The starting design is a nanobody modelled against a C-type lysozyme inhibitor domain-containing protein from Rhodoplanes elegans. Every structure and outcome here comes from computer prediction, and none has been confirmed by experiment.

Target: MYITASAIVISLVVAAGAQEGQRLSCTGAMIEPTALAKTPQTIQVTVKSGNVSVDAGGKTTDARVVSNNTIQLKFEAGDLVGEYFHYTGQLFIIYPSGHLAQMTCSKK

Starting design: QVQLQESGGGLVQAGGSLRLSCAASGNIDDLNFYGWYRQAPGKEREFVAGILNGASLSADSVKGRFTISRDNAKNTVYLQMNSLKPEDTAVYYCAALDGLLPFKYWGQGTQVTVSS

The predicted pose of the binder on its target:
């Protein structure tokens, strides 16, 4: 007697990307462009339908989701591009100034 | 251990074009960011352009003239520089970051000189 096809179907369910309303509390460093020196920083990221809200230092930027899959959430706006890796919890953002955010996030 | 080797610098007339290359070798599989930076005499190093996996930005000072790109098959990042100005004269450096670790890697730099 064997457990059959329904277990296989369940095991092939691919985890969705970031869900609507998902909040990420991120801590790490802002890396400045001249000497790549690191300054402690916190960032809050909230997933909205088709968008991401990035709150850093009291400034909120809305960015369009470019890709949302089982590996990563990619987003962009005119003043930043960003990427969040679901399994490591790492967040990476490039700003036009050359600043880079390198963070580790907790889901809320 | 990662090594970055820049090439393609040189002397060029104002209005001209130049393409810089940055070849990456070593344990490069975890690198997710490459950037071009430049330093003119007496000035601080400044960001020129960056590429995060497939998304790229250029600094406002070079936007529309300089474009970063990547050839994954060759593990090489390029900086296409058009409409060059004397103000673009600098040593250009390639840098890379590991997406999982706080490592950073620098190339040795390549001189670009734009004559008027």
């Amino acid at each position: 007697m064997y457990i059959t096809a329904s277990a296989i179907v369940i095991s092939l369910v691919v985890a969705a990307g970031a869900q609507e309303g998902q909040r990420l509390s991120c801590t790490g460093a802002m890396i400045e462009p001249t000497a790549l020196a690191k300054t402690p920083q916190t960032i809050q990221v909230t997933v909205k339908s088709g968008n991401v809200s990035v709150d850093a230092g009291g400034k909120t930027t809305d960015a369009r989701v470019v890709s949302n899959n089982t590996i990563q959430l990619k987003f962009e706006a005119g003043d930043l591009v960003g990427e969040y890796f679901h399994y490591t919890g790492q967040l990476f953002i490039i700003y036009p100034s050359g600043h880079l955010a390198q963070m580790t996030c907790s889901k809320k | 251990q990662v090594q970055l080797q820049e090439s393609g610098g040189g002397l060029v007339q104002a209005g001209g074009s130049l393409r810089l290359s940055c070849a990456a070798s070593g344990n490069i599989d975890d690198l997710n960011f490459y950037g071009w930076y430049r330093q003119a005499p007496g000035k601080e190093r400044e960001f020129v352009a960056g590429i995060l996996n497939g998304a790229s930005l250029s600094a406002d000072s070079v936007k529309g003239r300089f474009t970063i790109s990547r050839d994954n098959a060759k593990n090489t990042v390029y900086l296409q520089m058009n409409s060059l100005k004397p103000e673009d004269t600098a040593v250009y450096y390639c840098a890379a970051l590991d997406g999982l670790l706080p490592f950073k890697y620098w190339g040795q730099g390549t001189q670009v000189t734009v004559s008027s």

Numbering is sequential along each chain, with no antibody scheme. The binder's CDR1 and CDR2 loops lie across the target's strands, where Asn32, Phe33, Leu52 and Leu57 cover a hydrophobic patch that includes target Val81, Phe92, Ile94 and Leu100. Binder Asn53 hydrogen-bonds to target Glu83, while framework residues and CDR3 meet the target loop from Pro33 to Leu36. Each variant is built on, and compared with, the best design so far, called the incumbent.

## Ala55

The first edit puts leucine in place of binder Ala55, a CDR2 residue that grazes target Val81. Judged against the incumbent, the variant's predicted hold is neither firmer nor looser. Leucine reaches target Lys74 and Val81, while binder Glu44 loses contact with target Thr34. There seems to be room for bulk but little reward, and alanine stays.

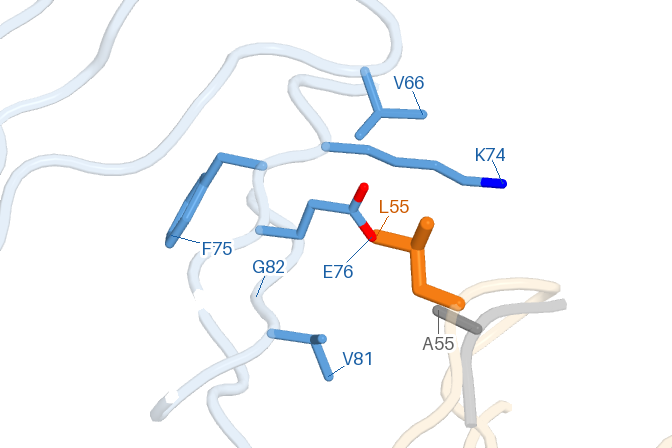
Leucine in place of Ala55 near target Lys74 and Val81, with the old side chain gray, the new one orange and target residues blue. The close-ups each come from a single predicted structure, whose polar contacts are dashed; a bond that most other predictions lack is treated as absent in the text.

## Phe33

Next comes leucine in place of binder Phe33, whose CDR1 ring rests on target Ile94 and Leu100. Versus the incumbent, this variant is predicted to bind far worse. No reliable pose emerges, which suggests that hydrophobicity alone is not enough here.

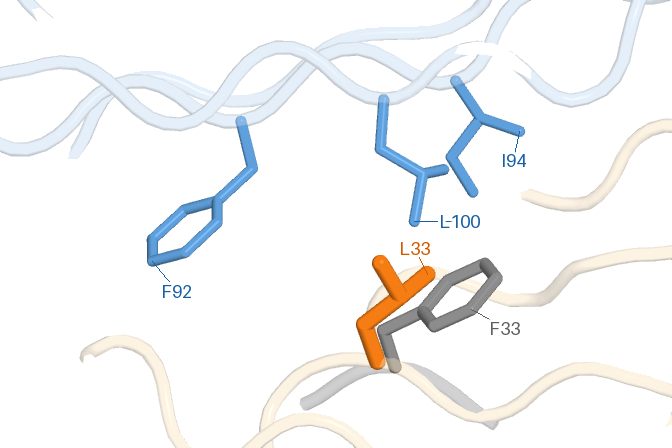
Leucine in place of Phe33, with target Phe92, Ile94 and Leu100.

## Phe33 again

With valine in place of binder Phe33, the same ring is removed from target Ile94 and Leu100. The predicted effect on binding is about nil. Valine meets target Phe92 and Leu100, and contacts shift elsewhere, with binder Arg45 gaining a hydrogen bond to the backbone of target Thr34. The interface may resettle around a compact side chain, though the contacts don't explain why leucine fares so differently. Phenylalanine stays.

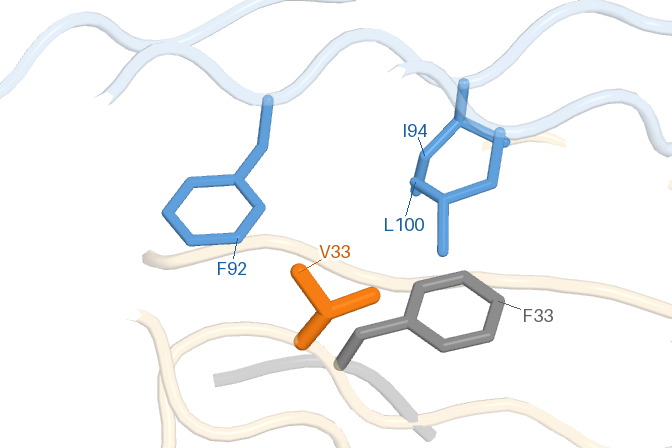
Valine in place of Phe33, with target Phe92, Ile94 and Leu100.

## Asn32 and Phe33

This variant has aspartate in place of binder Asn32, which touches target Phe92, and proline in place of Phe33, which covers target Ile94 and Leu100. In the prediction, the pair hurts binding badly. The binder finds no dependable placement. A charge beside the hydrophobic patch could be responsible, as could proline's constraint on the backbone.

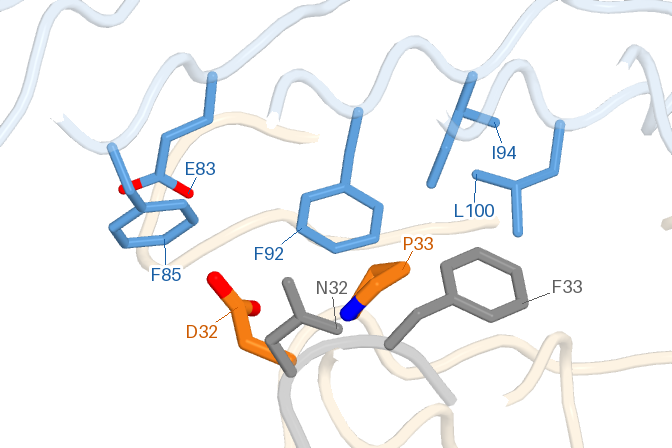
Aspartate in place of Asn32 and proline in place of Phe33, with target Phe92, Ile94 and Leu100.

## Leu31

Here isoleucine goes in place of binder Leu31, a CDR1 residue without consistent target contact. The variant is predicted to outperform the incumbent and replaces it. Isoleucine makes no lasting contact either, so the interface doesn't explain the gain; an effect on the loop's shape is possible.

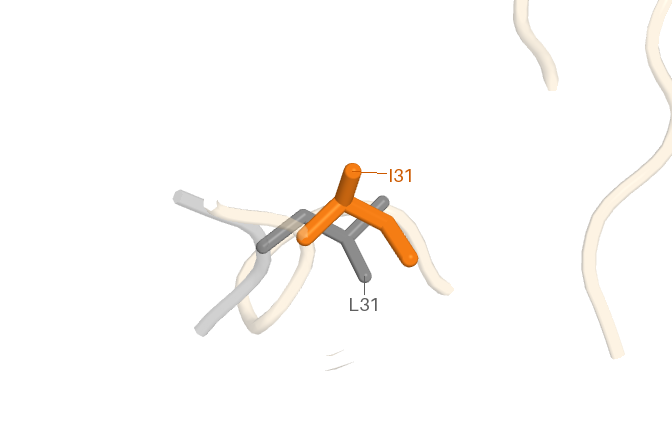
Isoleucine in place of Leu31, with no target residue close enough to draw.

## Leu97

The edit is histidine in place of binder Leu97, which sits in CDR3 against target Leu100. The variant's modelled hold is much looser than the incumbent's. Its pose is uncertain, but a polar ring is plausibly a poor substitute in a contact between two leucines.

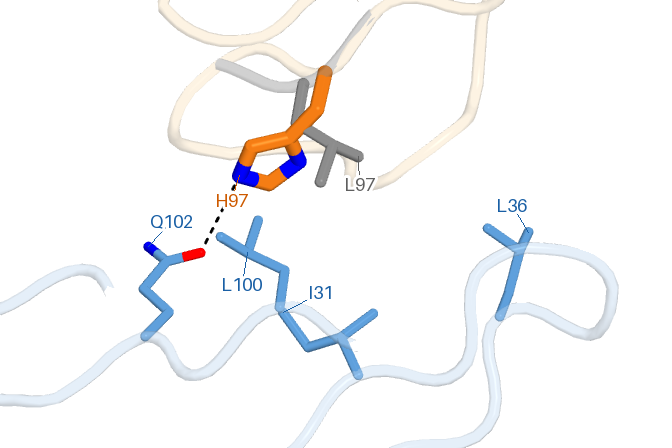
Histidine in place of Leu97, with target Ile31, Leu36, Leu100 and Gln102.

## Phe33 and Gly50

Tyrosine goes in place of binder Phe33, over target Ile94 and Leu100, and alanine in place of CDR2's Gly50, which brushes target Ile94. This variant is expected to bind worse than the incumbent. Tyrosine keeps the ring's partners, and alanine presses against target Ile94. The added hydroxyl or methyl may crowd this spot, but their effects cannot be separated.

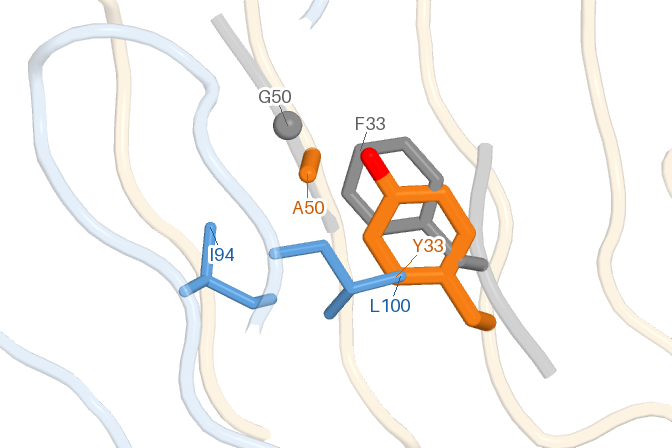
Tyrosine in place of Phe33 and alanine in place of Gly50, with target Ile94 and Leu100.

## Ile51 and Ser56

Two CDR2 edits come together, valine in place of binder Ile51 and threonine in place of Ser56. The old residues lightly touch target Ile94 and Val81, respectively. The prediction is reduced binding. Valine loses its tenuous contact, threonine still skims target Val81, and binder Leu57 picks up target Ile94. These small shifts offer no clear cause.

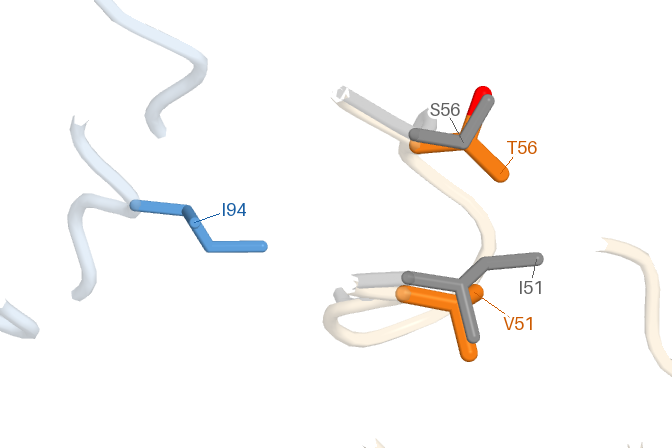
Valine in place of Ile51 and threonine in place of Ser56, with target Ile94.

## Ser56

Asparagine in place of binder Ser56 alters a residue in only glancing contact with target Val81. It neither helps nor hurts predicted binding. The contact remains marginal, so this side chain probably contributes little directly. Serine stays.

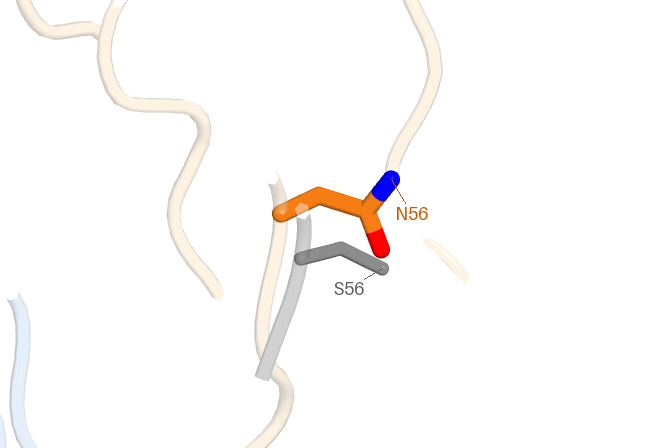
Asparagine in place of Ser56, with no target residue close enough to draw.

## Leu52 and Ala59

This variant carries methionine in place of binder Leu52, which lies against target Phe92 and Ile94, and leucine in place of Ala59, which just reaches target Pro96. It is predicted to fall far short of the incumbent. No trustworthy complex forms in the model. Losing leucine's branched fit at 52 may matter, but so may the extra bulk at 59.

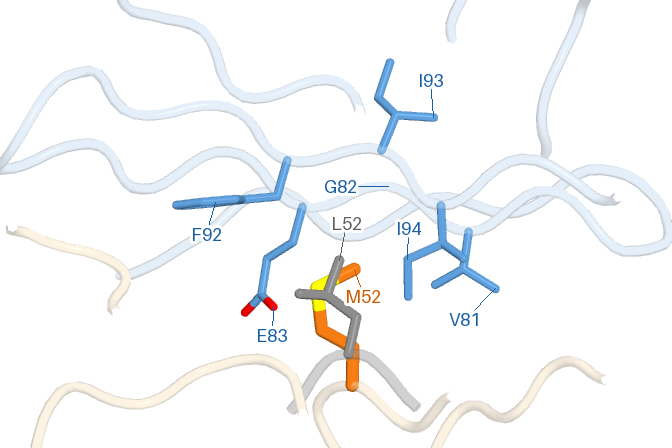
Methionine in place of Leu52, with target Glu83, Phe92 and Ile94.

## Leu52 and Ser58

Now tyrosine goes in place of binder Leu52, over target Phe92 and Ile94, with phenylalanine in place of Ser58, which has no regular target partner. The predicted hold is far looser than the incumbent's. The pose is unresolved. Tyrosine may be too large for leucine's space, although neither variant at 52 tests that position alone.

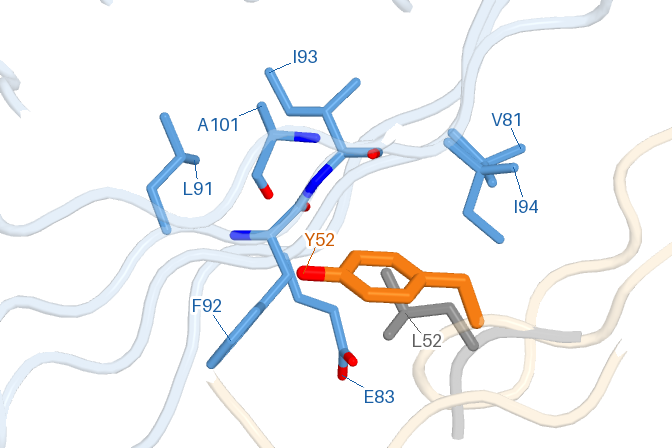
Tyrosine in place of Leu52, laid onto the earlier design's pose, with target Val81, Glu83, Phe92 and Ile94.

## Gly50

Phenylalanine in place of binder Gly50 adds a ring where the backbone passes close to target Ile94. Versus the incumbent, predicted binding is much worse. The model cannot place the binder with confidence. Lack of room is the likely reason, and would also fit the decline in the variant carrying alanine here.

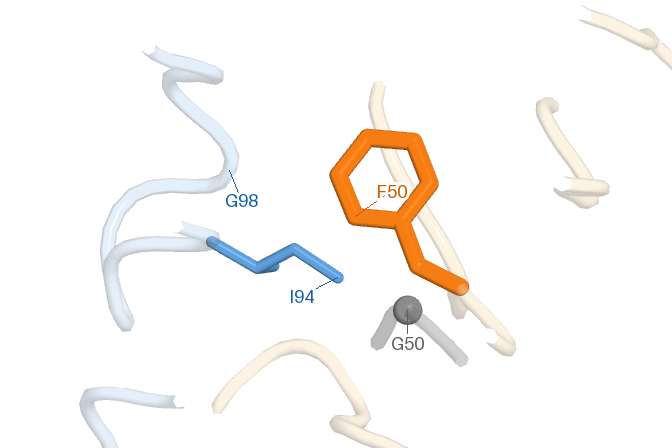
Phenylalanine in place of Gly50, with target Ile94 and Gly98.

## Leu57

The edit is aspartate in place of binder Leu57, a CDR2 residue nestled among target Leu80, Val81 and Pro96. The prediction is a sharp reduction in binding. No convincing pose remains. A carboxylate here would probably shed water without finding a compensating partner, while giving up leucine's hydrophobic contact.

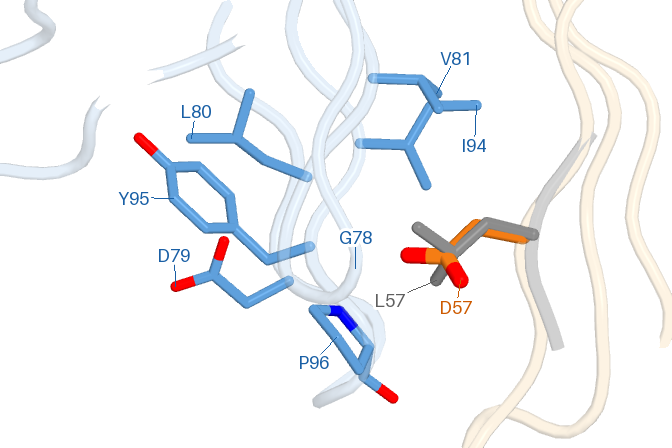
Aspartate in place of Leu57, laid onto the earlier design's pose, with target Asp79, Leu80, Val81 and Pro96.

## Asn32

Isoleucine goes in place of binder Asn32, which in the incumbent only grazes target Phe92. The edit helps predicted binding greatly, and this variant becomes the incumbent. Isoleucine sits squarely against that ring, probably a better match than a polar amide. Binder Tyr37 also gains a hydrogen bond to the backbone of target Pro33, though other contacts go, including one such bond from binder Asn53 to target Glu83.

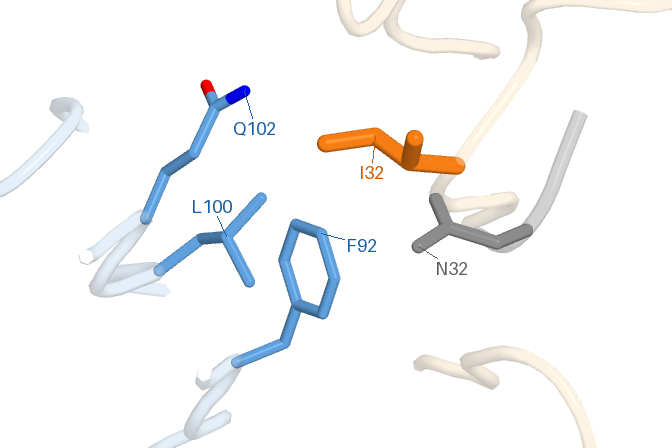
Isoleucine in place of Asn32, with target Phe92, Leu100 and Gln102.

## Gly54

This variant has aspartate in place of binder Gly54, whose CDR2 backbone hydrogen-bonds to target Glu83. It is predicted to underperform the incumbent by a wide margin. Aspartate forms a salt bridge with target Lys74 but also sits near the negative Glu83, and binder Asn53 trades its backbone bond to Glu83 for a side-chain one. Repulsion, or the loss of glycine's flexibility, likely outweighs the salt bridge.

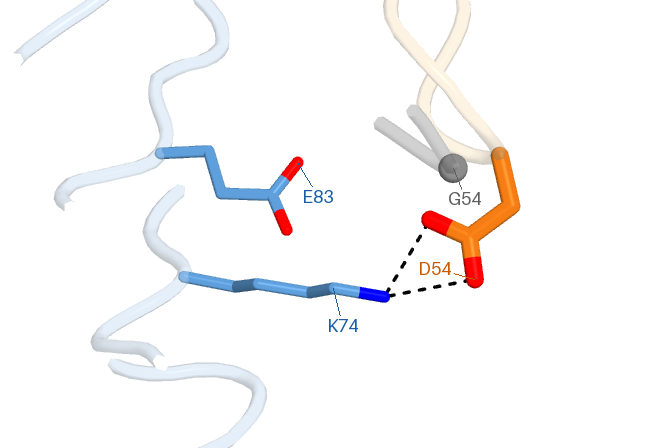
Aspartate in place of Gly54, with target Lys74 and Glu83.

## Asn53 and Leu57

Serine goes in place of binder Asn53, which has a backbone bond to target Glu83 and touches target Phe85. Alongside comes isoleucine in place of binder Leu57, which contacts target Leu80, Val81 and Ile94 through Pro96. The predicted hold is firmer than the incumbent's, and both edits are kept. Serine retains the backbone bond and adds hydrogen bonds to target Gln72 and Glu83, while isoleucine keeps leucine's partners. The new bonds are a plausible cause, but neither edit is tested alone.

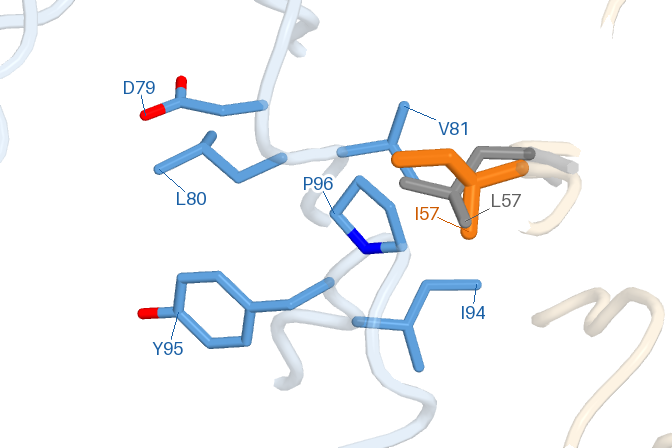
Isoleucine in place of Leu57, with target Leu80, Val81, Ile94, Tyr95 and Pro96.

## What the target wants

That last variant is the best overall. It carries Ile31, Ile32, Ser53 and Ile57, has a confidently modelled interface, and is predicted to bind far better than the start.

Final design: QVQLQESGGGLVQAGGSLRLSCAASGNIDDIIFYGWYRQAPGKEREFVAGILSGASISADSVKGRFTISRDNAKNTVYLQMNSLKPEDTAVYYCAALDGLLPFKYWGQGTQVTVSS

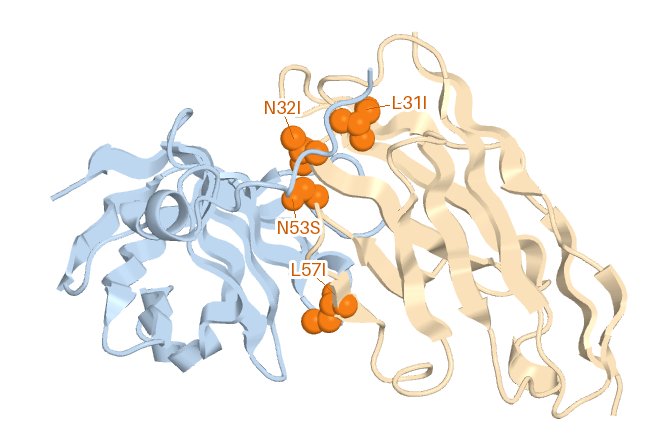
The whole final complex, with the target pale blue, the binder pale orange and side chains that differ from the start as orange spheres.

The predictions favor closely fitted hydrophobic side chains over the target's strands. That means isoleucine at binder position 32 against target Phe92, phenylalanine at 33 over target Ile94 and Leu100, leucine at 52 between target Phe92 and Ile94, and isoleucine or leucine at 57 beside target Val81 and Pro96. Shape appears to matter, since valine is tolerated at 33 and leucine is not. Isoleucine is also preferred to leucine at 31, without direct contact.

Around target Glu83, they favor small, neutral residues that offer hydrogen bonds, with serine at binder position 53 and the backbones of Gly54 and Ala55. Binder Tyr37 and Lys104 add bonds to the backbone of target Pro33, though neither was varied.

The predictions argue against bulk at binder position 50, aspartate at 54 or 57, and histidine at 97. The edits tried singly at 55 and 56 change little, a reminder that an added contact need not improve a design.